The starting design is a 65-residue minibinder against a ChrR cupin-like domain-containing protein from Bacillota. Every structure and binding effect described here is computed rather than measured.

Target sequence: MENDYNDKSMQVIDTNSMQWQEHYSKTAGKMMYKNLLVQDQETGMKVEKICYPRGFITKWHYHNCAHGIYVLEGTLKTHDGCYGPGSFVWFPEKSLAEHGATEEADVVVLFITNKLFDINYVDK

Starting binder: SDEEEELQKENYERMKMLMAQIKETREQIAAAEEAGASSEVLQELKGRLRALQEALTYVTLLMDV

The binder has two helices and a short C-terminal tail. Helix 1 runs past the target's loops, from Tyr121 and Leu116 to Gln41 and Tyr5. Helix 2 returns across target Gln39, Leu36 and Lys34. In the tail, binder Asp64 hydrogen-bonds to target His23, Ser25, Thr27 and Tyr121, while binder Val65 sits among target Met32, Ile50, Phe111 and Phe117.

Each design mutates the best binder so far, called the template, and is compared with it. Residues belong to the binder unless marked as the target's.

## Design 1

Logged: leucine in place of Glu33. Predicted affinity for the target is maintained. Leucine cannot make this helix 1 glutamate's hydrogen bond to target Tyr5 and only grazes that residue, so the bond seems dispensable. The template is unchanged.

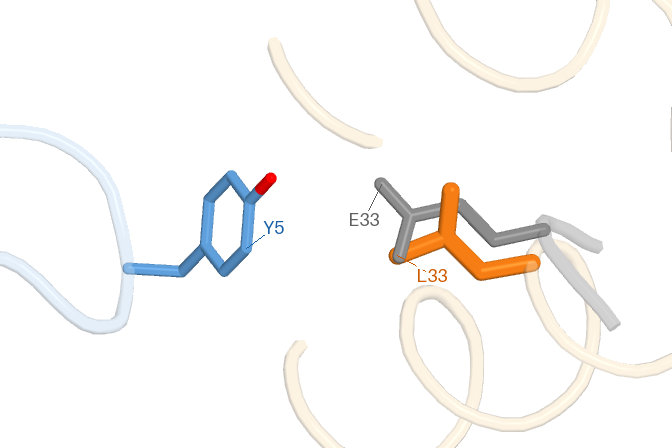
Leucine in place of Glu33 beside target Tyr5, with the old side chain gray, the new one orange and target residues blue. Only one of the repeated predictions is pictured each time, with dashes for its possible hydrogen bonds; the description keeps to bonds found in a majority of the models.

## Design 2

With phenylalanine in place of Asn11, glutamate in place of Arg14 and glutamine in place of Lys16, the modelled binder appears to bind just as tightly. Along helix 1, positions 11 and 14 make no lasting target contact before or after, and Gln16 rests against target Leu116 as the lysine does. None is carried forward.

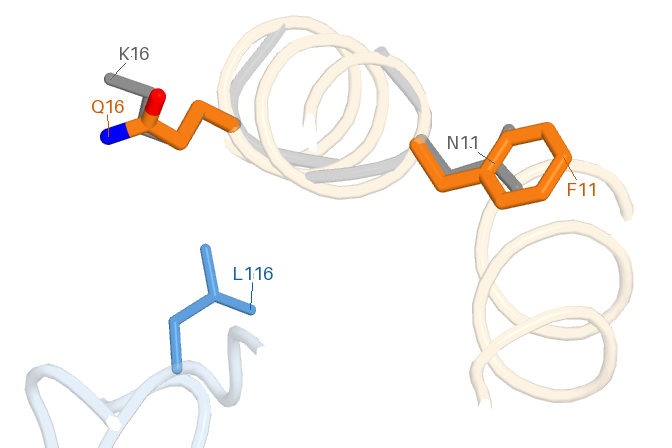
Glutamine in place of Lys16 and phenylalanine in place of Asn11, with target Leu116.

## Design 3

Status of isoleucine in place of Thr60: predicted affinity is retained. This helix 2 position trades its hydrogen bond to target Gln39 for nonpolar contact, stays against target Leu36 and gains a backbone bond to target Lys34. The changes may offset each other, and the template keeps threonine.

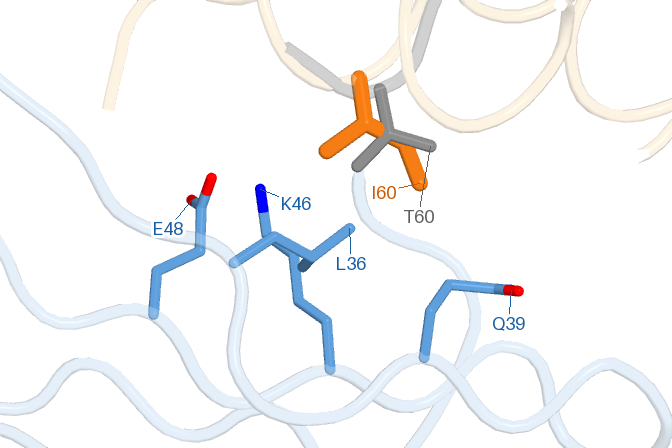
Isoleucine in place of Thr60, with target Leu36, Gln39, Lys46 and Glu48.

## Design 4

Logged: asparagine in place of Val65. Predicted affinity improves. The terminal residue loses target Phe117 but keeps its contacts with target Met32, Ile50 and Phe111 and its backbone bonds to target Tyr52 and Thr58. It adds hydrogen bonds to target Lys34 and Glu48. A small amide, both donor and acceptor, probably satisfies these charged groups as valine cannot. This design becomes the template.

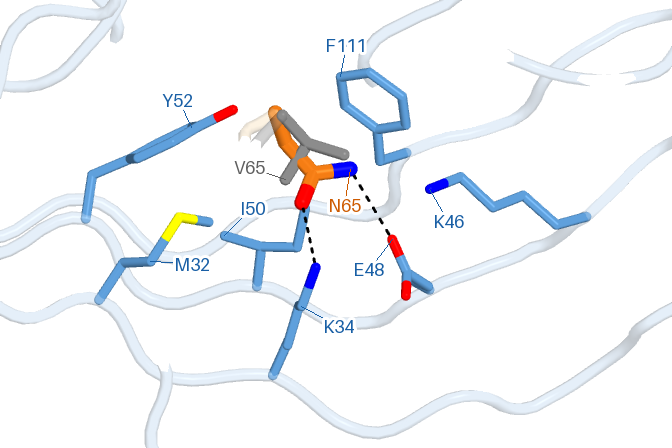
Asparagine in place of Val65, with target Met32, Lys34, Glu48, Ile50, Tyr52 and Phe111.

## Design 5

With phenylalanine in place of Asn65, the binder is predicted to bind less tightly. The residue now lies against target His61, His99, Phe117 and their neighbours, and its backbone bonds switch to target Lys34 and Lys46. Its bonds to target Glu48 and Tyr52 disappear, and the added bulk apparently does not compensate. Asparagine stays.

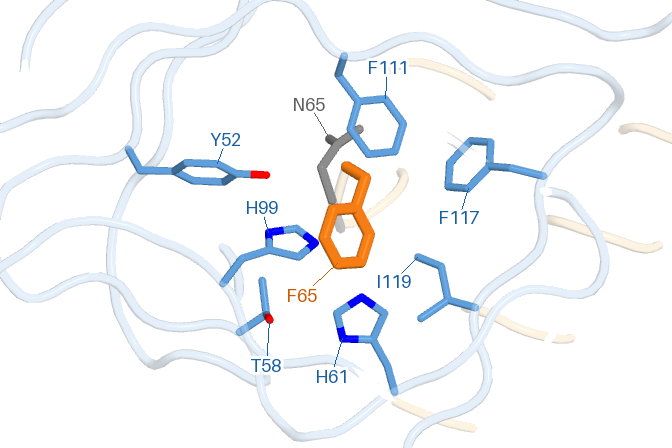
Phenylalanine in place of Asn65, with target Tyr52, His61, His99, Phe111 and Phe117.

## Design 6

Status of histidine in place of Tyr12: computed affinity is retained. The smaller ring still meets target Leu116 and Asp118, and it hydrogen-bonds to the backbone of target Phe117 instead of leaning on that residue. Either ring seems to suit this loop, and tyrosine remains.

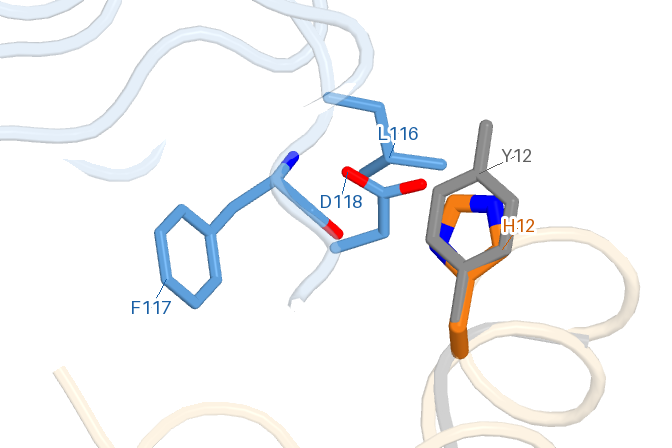
Histidine in place of Tyr12, with target Leu116, Phe117 and Asp118.

## Design 7

Logged: phenylalanine in place of both Met15 and Lys16, and isoleucine in place of Asn65. Predicted affinity worsens sharply. The binder cannot be placed reliably, so its new contacts are unknown. Rings might crowd target Leu116, which both original helix residues touch, and isoleucine lacks the terminal amide, but these effects cannot be separated. The template stands.

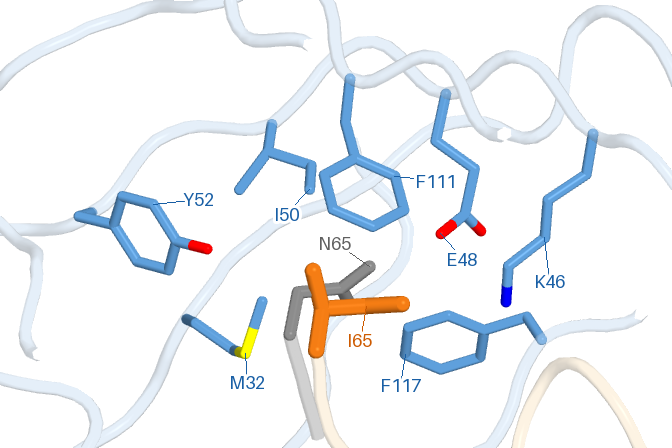
Isoleucine in place of Asn65, with target Met32, Glu48, Ile50, Tyr52 and Phe111.

## Design 8

With proline in place of Glu4, leucine in place of Met19 and threonine in place of Gln53, the binder is predicted to bind more tightly. Pro4, near the start of helix 1 where proline is usually tolerated, touches target Thr27 as well as Lys26. Leu19 keeps target Leu116 and exchanges target Gly44 for Gln41. Thr53 preserves the hydrogen bond to target Gln41 with less packing. No single mutation can be credited, and all three enter the template.

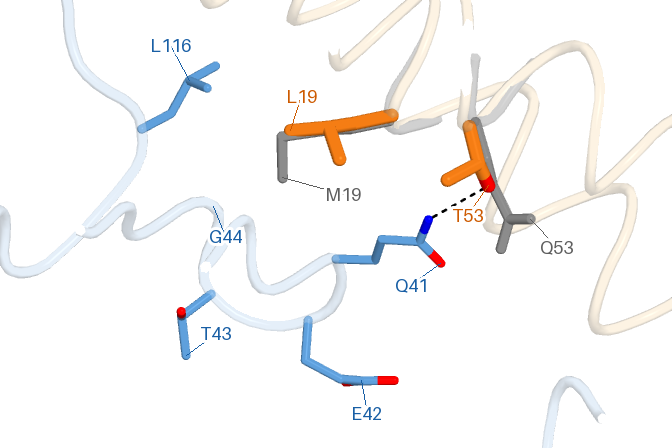
Leucine in place of Met19 and threonine in place of Gln53, with target Gln41, Gly44 and Leu116.

## Design 9

Status of lysine in place of Ile22, phenylalanine in place of Leu61 and glutamine in place of Asn65: predicted affinity is greatly diminished. The binder shifts on the target. Lys22 gains a hydrogen bond to target Gln41, but position 61 leaves target Lys34 and position 65 loses its hold on the pocket. The tail's disengagement plausibly explains the decline, and the design is discarded.

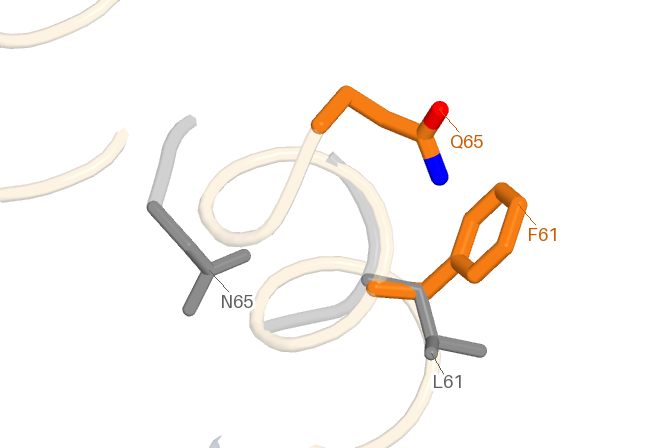
Glutamine in place of Asn65 and phenylalanine in place of Leu61, with the template superposed on the design.

## Design 10

Logged: glutamate in place of Leu19, valine in place of Thr57 and glutamine in place of Asn65. Predicted affinity falls steeply, and no dependable binding arrangement emerges. Glutamate puts a charge where leucine meets target Leu116, valine alters a contact with target Leu36, and glutamine may be too long for the pocket. Gln65 also features in design 9 but is never tested alone. None is adopted.

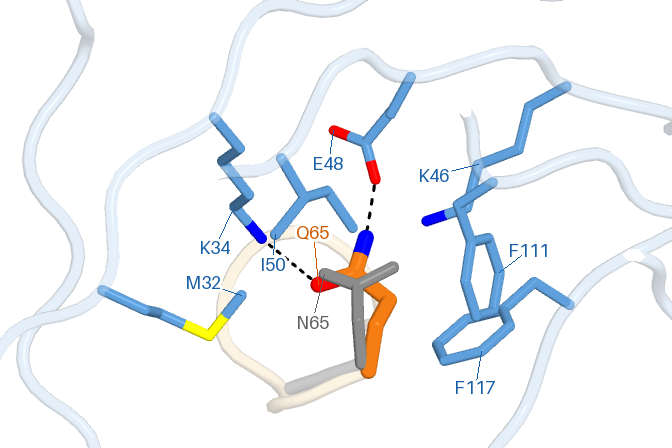
Glutamine in place of Asn65, with target Met32, Lys34, Glu48, Ile50 and Phe111.

## Design 11

With alanine in place of Leu56, the binder is expected to bind less tightly. Leucine reaches from helix 2 to target Gln39, whereas the methyl group falls short. Leu19 also loses touch with target Gln41, suggesting that bulk here supports the middle of the interface. Leucine is kept.

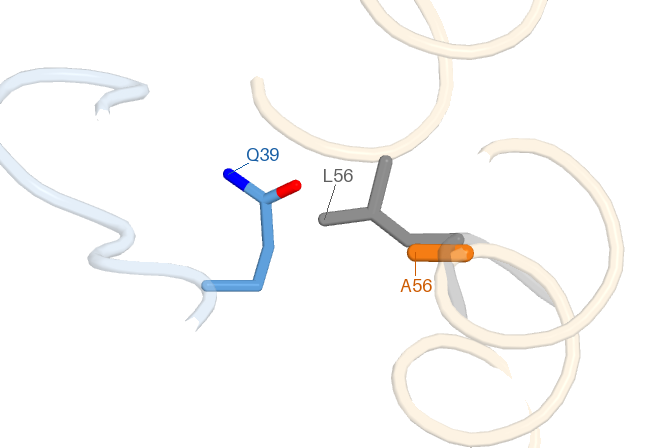
Alanine in place of Leu56, with target Gln39.

## Design 12

Status of lysine in place of Glu5, methionine in place of Lys9 and phenylalanine in place of Arg26: predicted affinity is diminished. Lys5 gains a salt bridge to target Asp123, and Met9 loses a marginal contact with target Asn120. Phe26 lies against target Tyr5 and Asn6 but forfeits arginine's hydrogen bonds to target Gln41 and the backbone of target Tyr5. That loss may dominate, though it is not isolated. The template is unchanged.

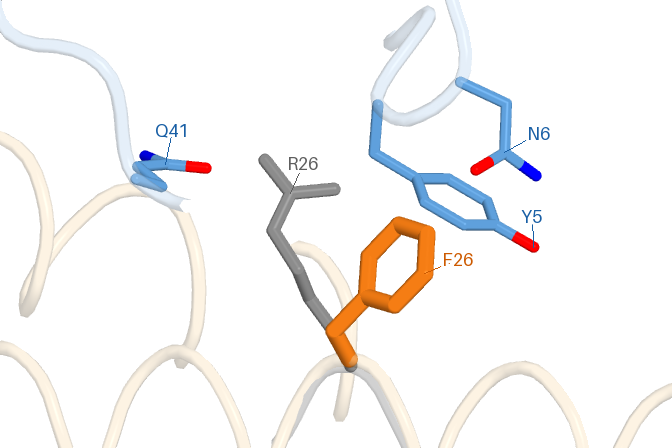
Phenylalanine in place of Arg26, with target Tyr5, Asn6 and Gln41.

## Design 13

Logged: proline in place of Leu62. Predicted affinity worsens greatly. The backbone bond to target His23 survives, but Thr60 loses its hydrogen bond to target Gln39, and Asp64 its bond to target Thr27. These modest changes explain little, although a rigid proline ending helix 2 may strain the tail. Leucine stays.

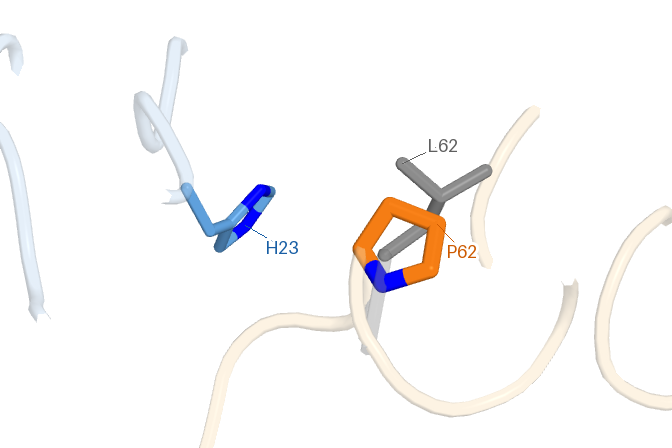
Proline in place of Leu62, with target His23.

## Design 14

With tyrosine in place of Lys9, glutamate in place of Arg26 and valine in place of Asp64, the binder is predicted to bind far less tightly. Val64 merely touches target Ser25, giving up aspartate's bonds to target His23, Ser25, Thr27 and Tyr121. Glu26 only brushes target Tyr5 and Gln41, and Tyr9 finds no partner. Both sets of lost hydrogen bonds could contribute, and nothing carries forward.

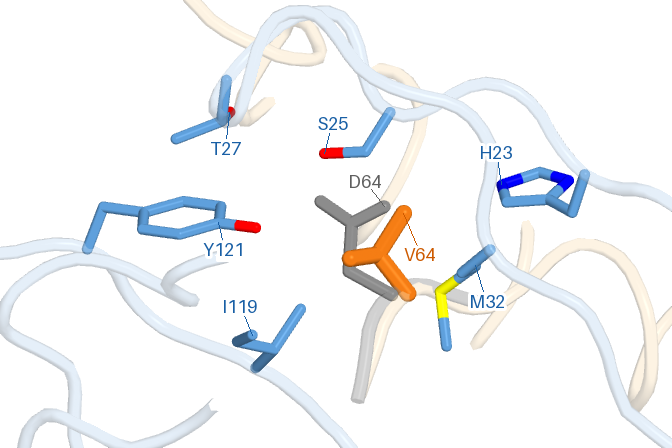
Valine in place of Asp64, with target His23, Ser25, Thr27 and Tyr121.

## Design 15

Status of glutamine in place of Thr53: predicted affinity is retained. Both residues hydrogen-bond to target Gln41, and glutamine adds some packing. This reversion suggests that the gain in design 8 owes more to Pro4, Leu19 or both. The template keeps threonine.

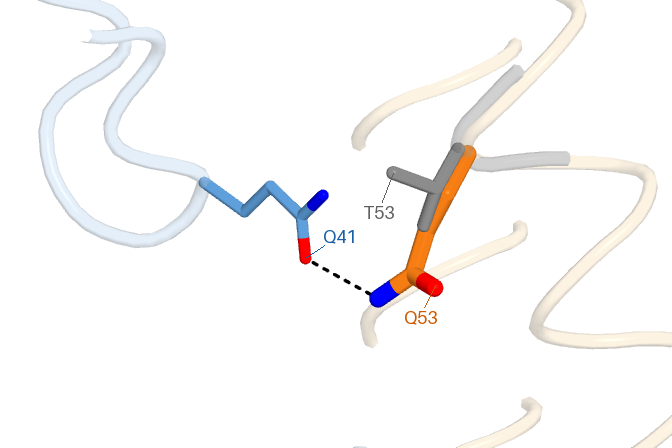
Glutamine in place of Thr53, with target Gln41.

## Design 16

Logged: leucine in place of Glu5, valine in place of Ile29 and phenylalanine in place of Asn65. Predicted affinity drops markedly. Leu5 meets target Tyr121 more closely, but the shorter Val29 no longer reaches target Tyr5. Phe65 sits as in design 5, without the bond to target Glu48, and probably accounts for part of the decline. The template stands.

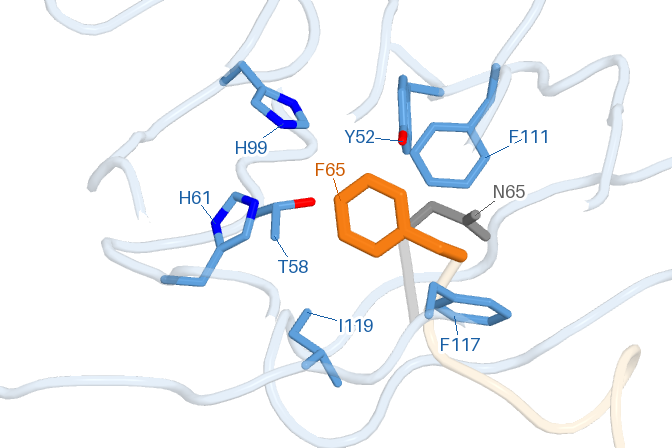
Phenylalanine in place of Asn65, with target Tyr52, His61, His99, Phe111 and Phe117.

## Design 17

With glutamate in place of Arg14, the modelled binder appears to bind just as tightly. Neither side chain engages the target, which probably explains why reversing the charge matters so little. Arginine remains.

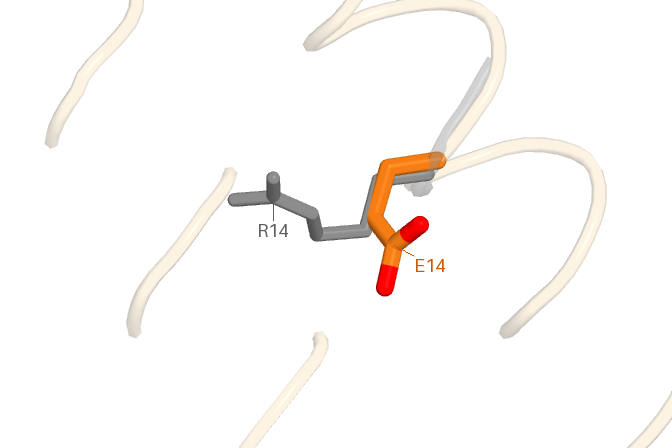
Glutamate in place of Arg14, with no target residue near enough to draw.

## Design 18

Status of proline in place of Thr57: computed affinity is retained. Threonine rests against target Leu36, whereas proline only skims target Leu36 and Gln39. Proline usually disrupts helices, and the contacts do not explain its tolerance here. It is not adopted.

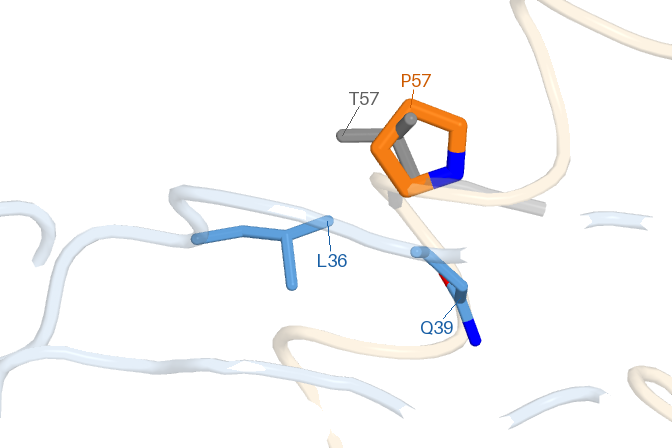
Proline in place of Thr57, with target Leu36 and Gln39.

## The final binder

Design 8 is the best overall, carrying Pro4, Leu19, Thr53 and Asn65. It is predicted to bind far better than the starting design, with a confidently modelled interface.

Final binder: SDEPEELQKENYERMKMLLAQIKETREQIAAAEEAGASSEVLQELKGRLRALTEALTYVTLLMDN

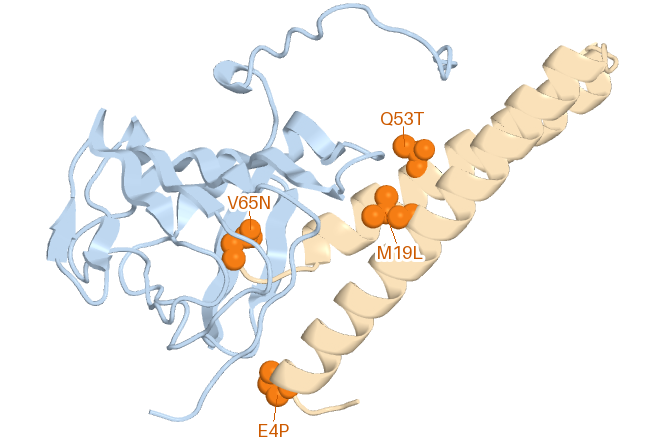
The final complex, with the target pale blue, the binder pale orange and side chains that differ from the start as orange spheres.

The predictions favor a well-seated tail. Position 65 does best with asparagine, which fits among target Met32, Ile50 and Phe111 while bonding to target Lys34 and Glu48. Aspartate at 64 suits the polar cluster around target Ser25, and arginine at 26 bridges target Tyr5 and Gln41, although neither is tested alone.

Along the helices, the predictions favor leucine's bulk at 56 against target Gln39, and proline at 4 together with leucine at 19. Either tested ring serves at 12, and either hydrogen-bonding residue at 53. Positions 11, 14, 33, 57 and 60 accept the mutations tried with little effect.

The clearest things to avoid are proline at 62, alanine at 56 and phenylalanine at 65. Glutamine or isoleucine at 65, and loss of Arg26 or Asp64, are also disfavored, though only on the evidence of combined mutations.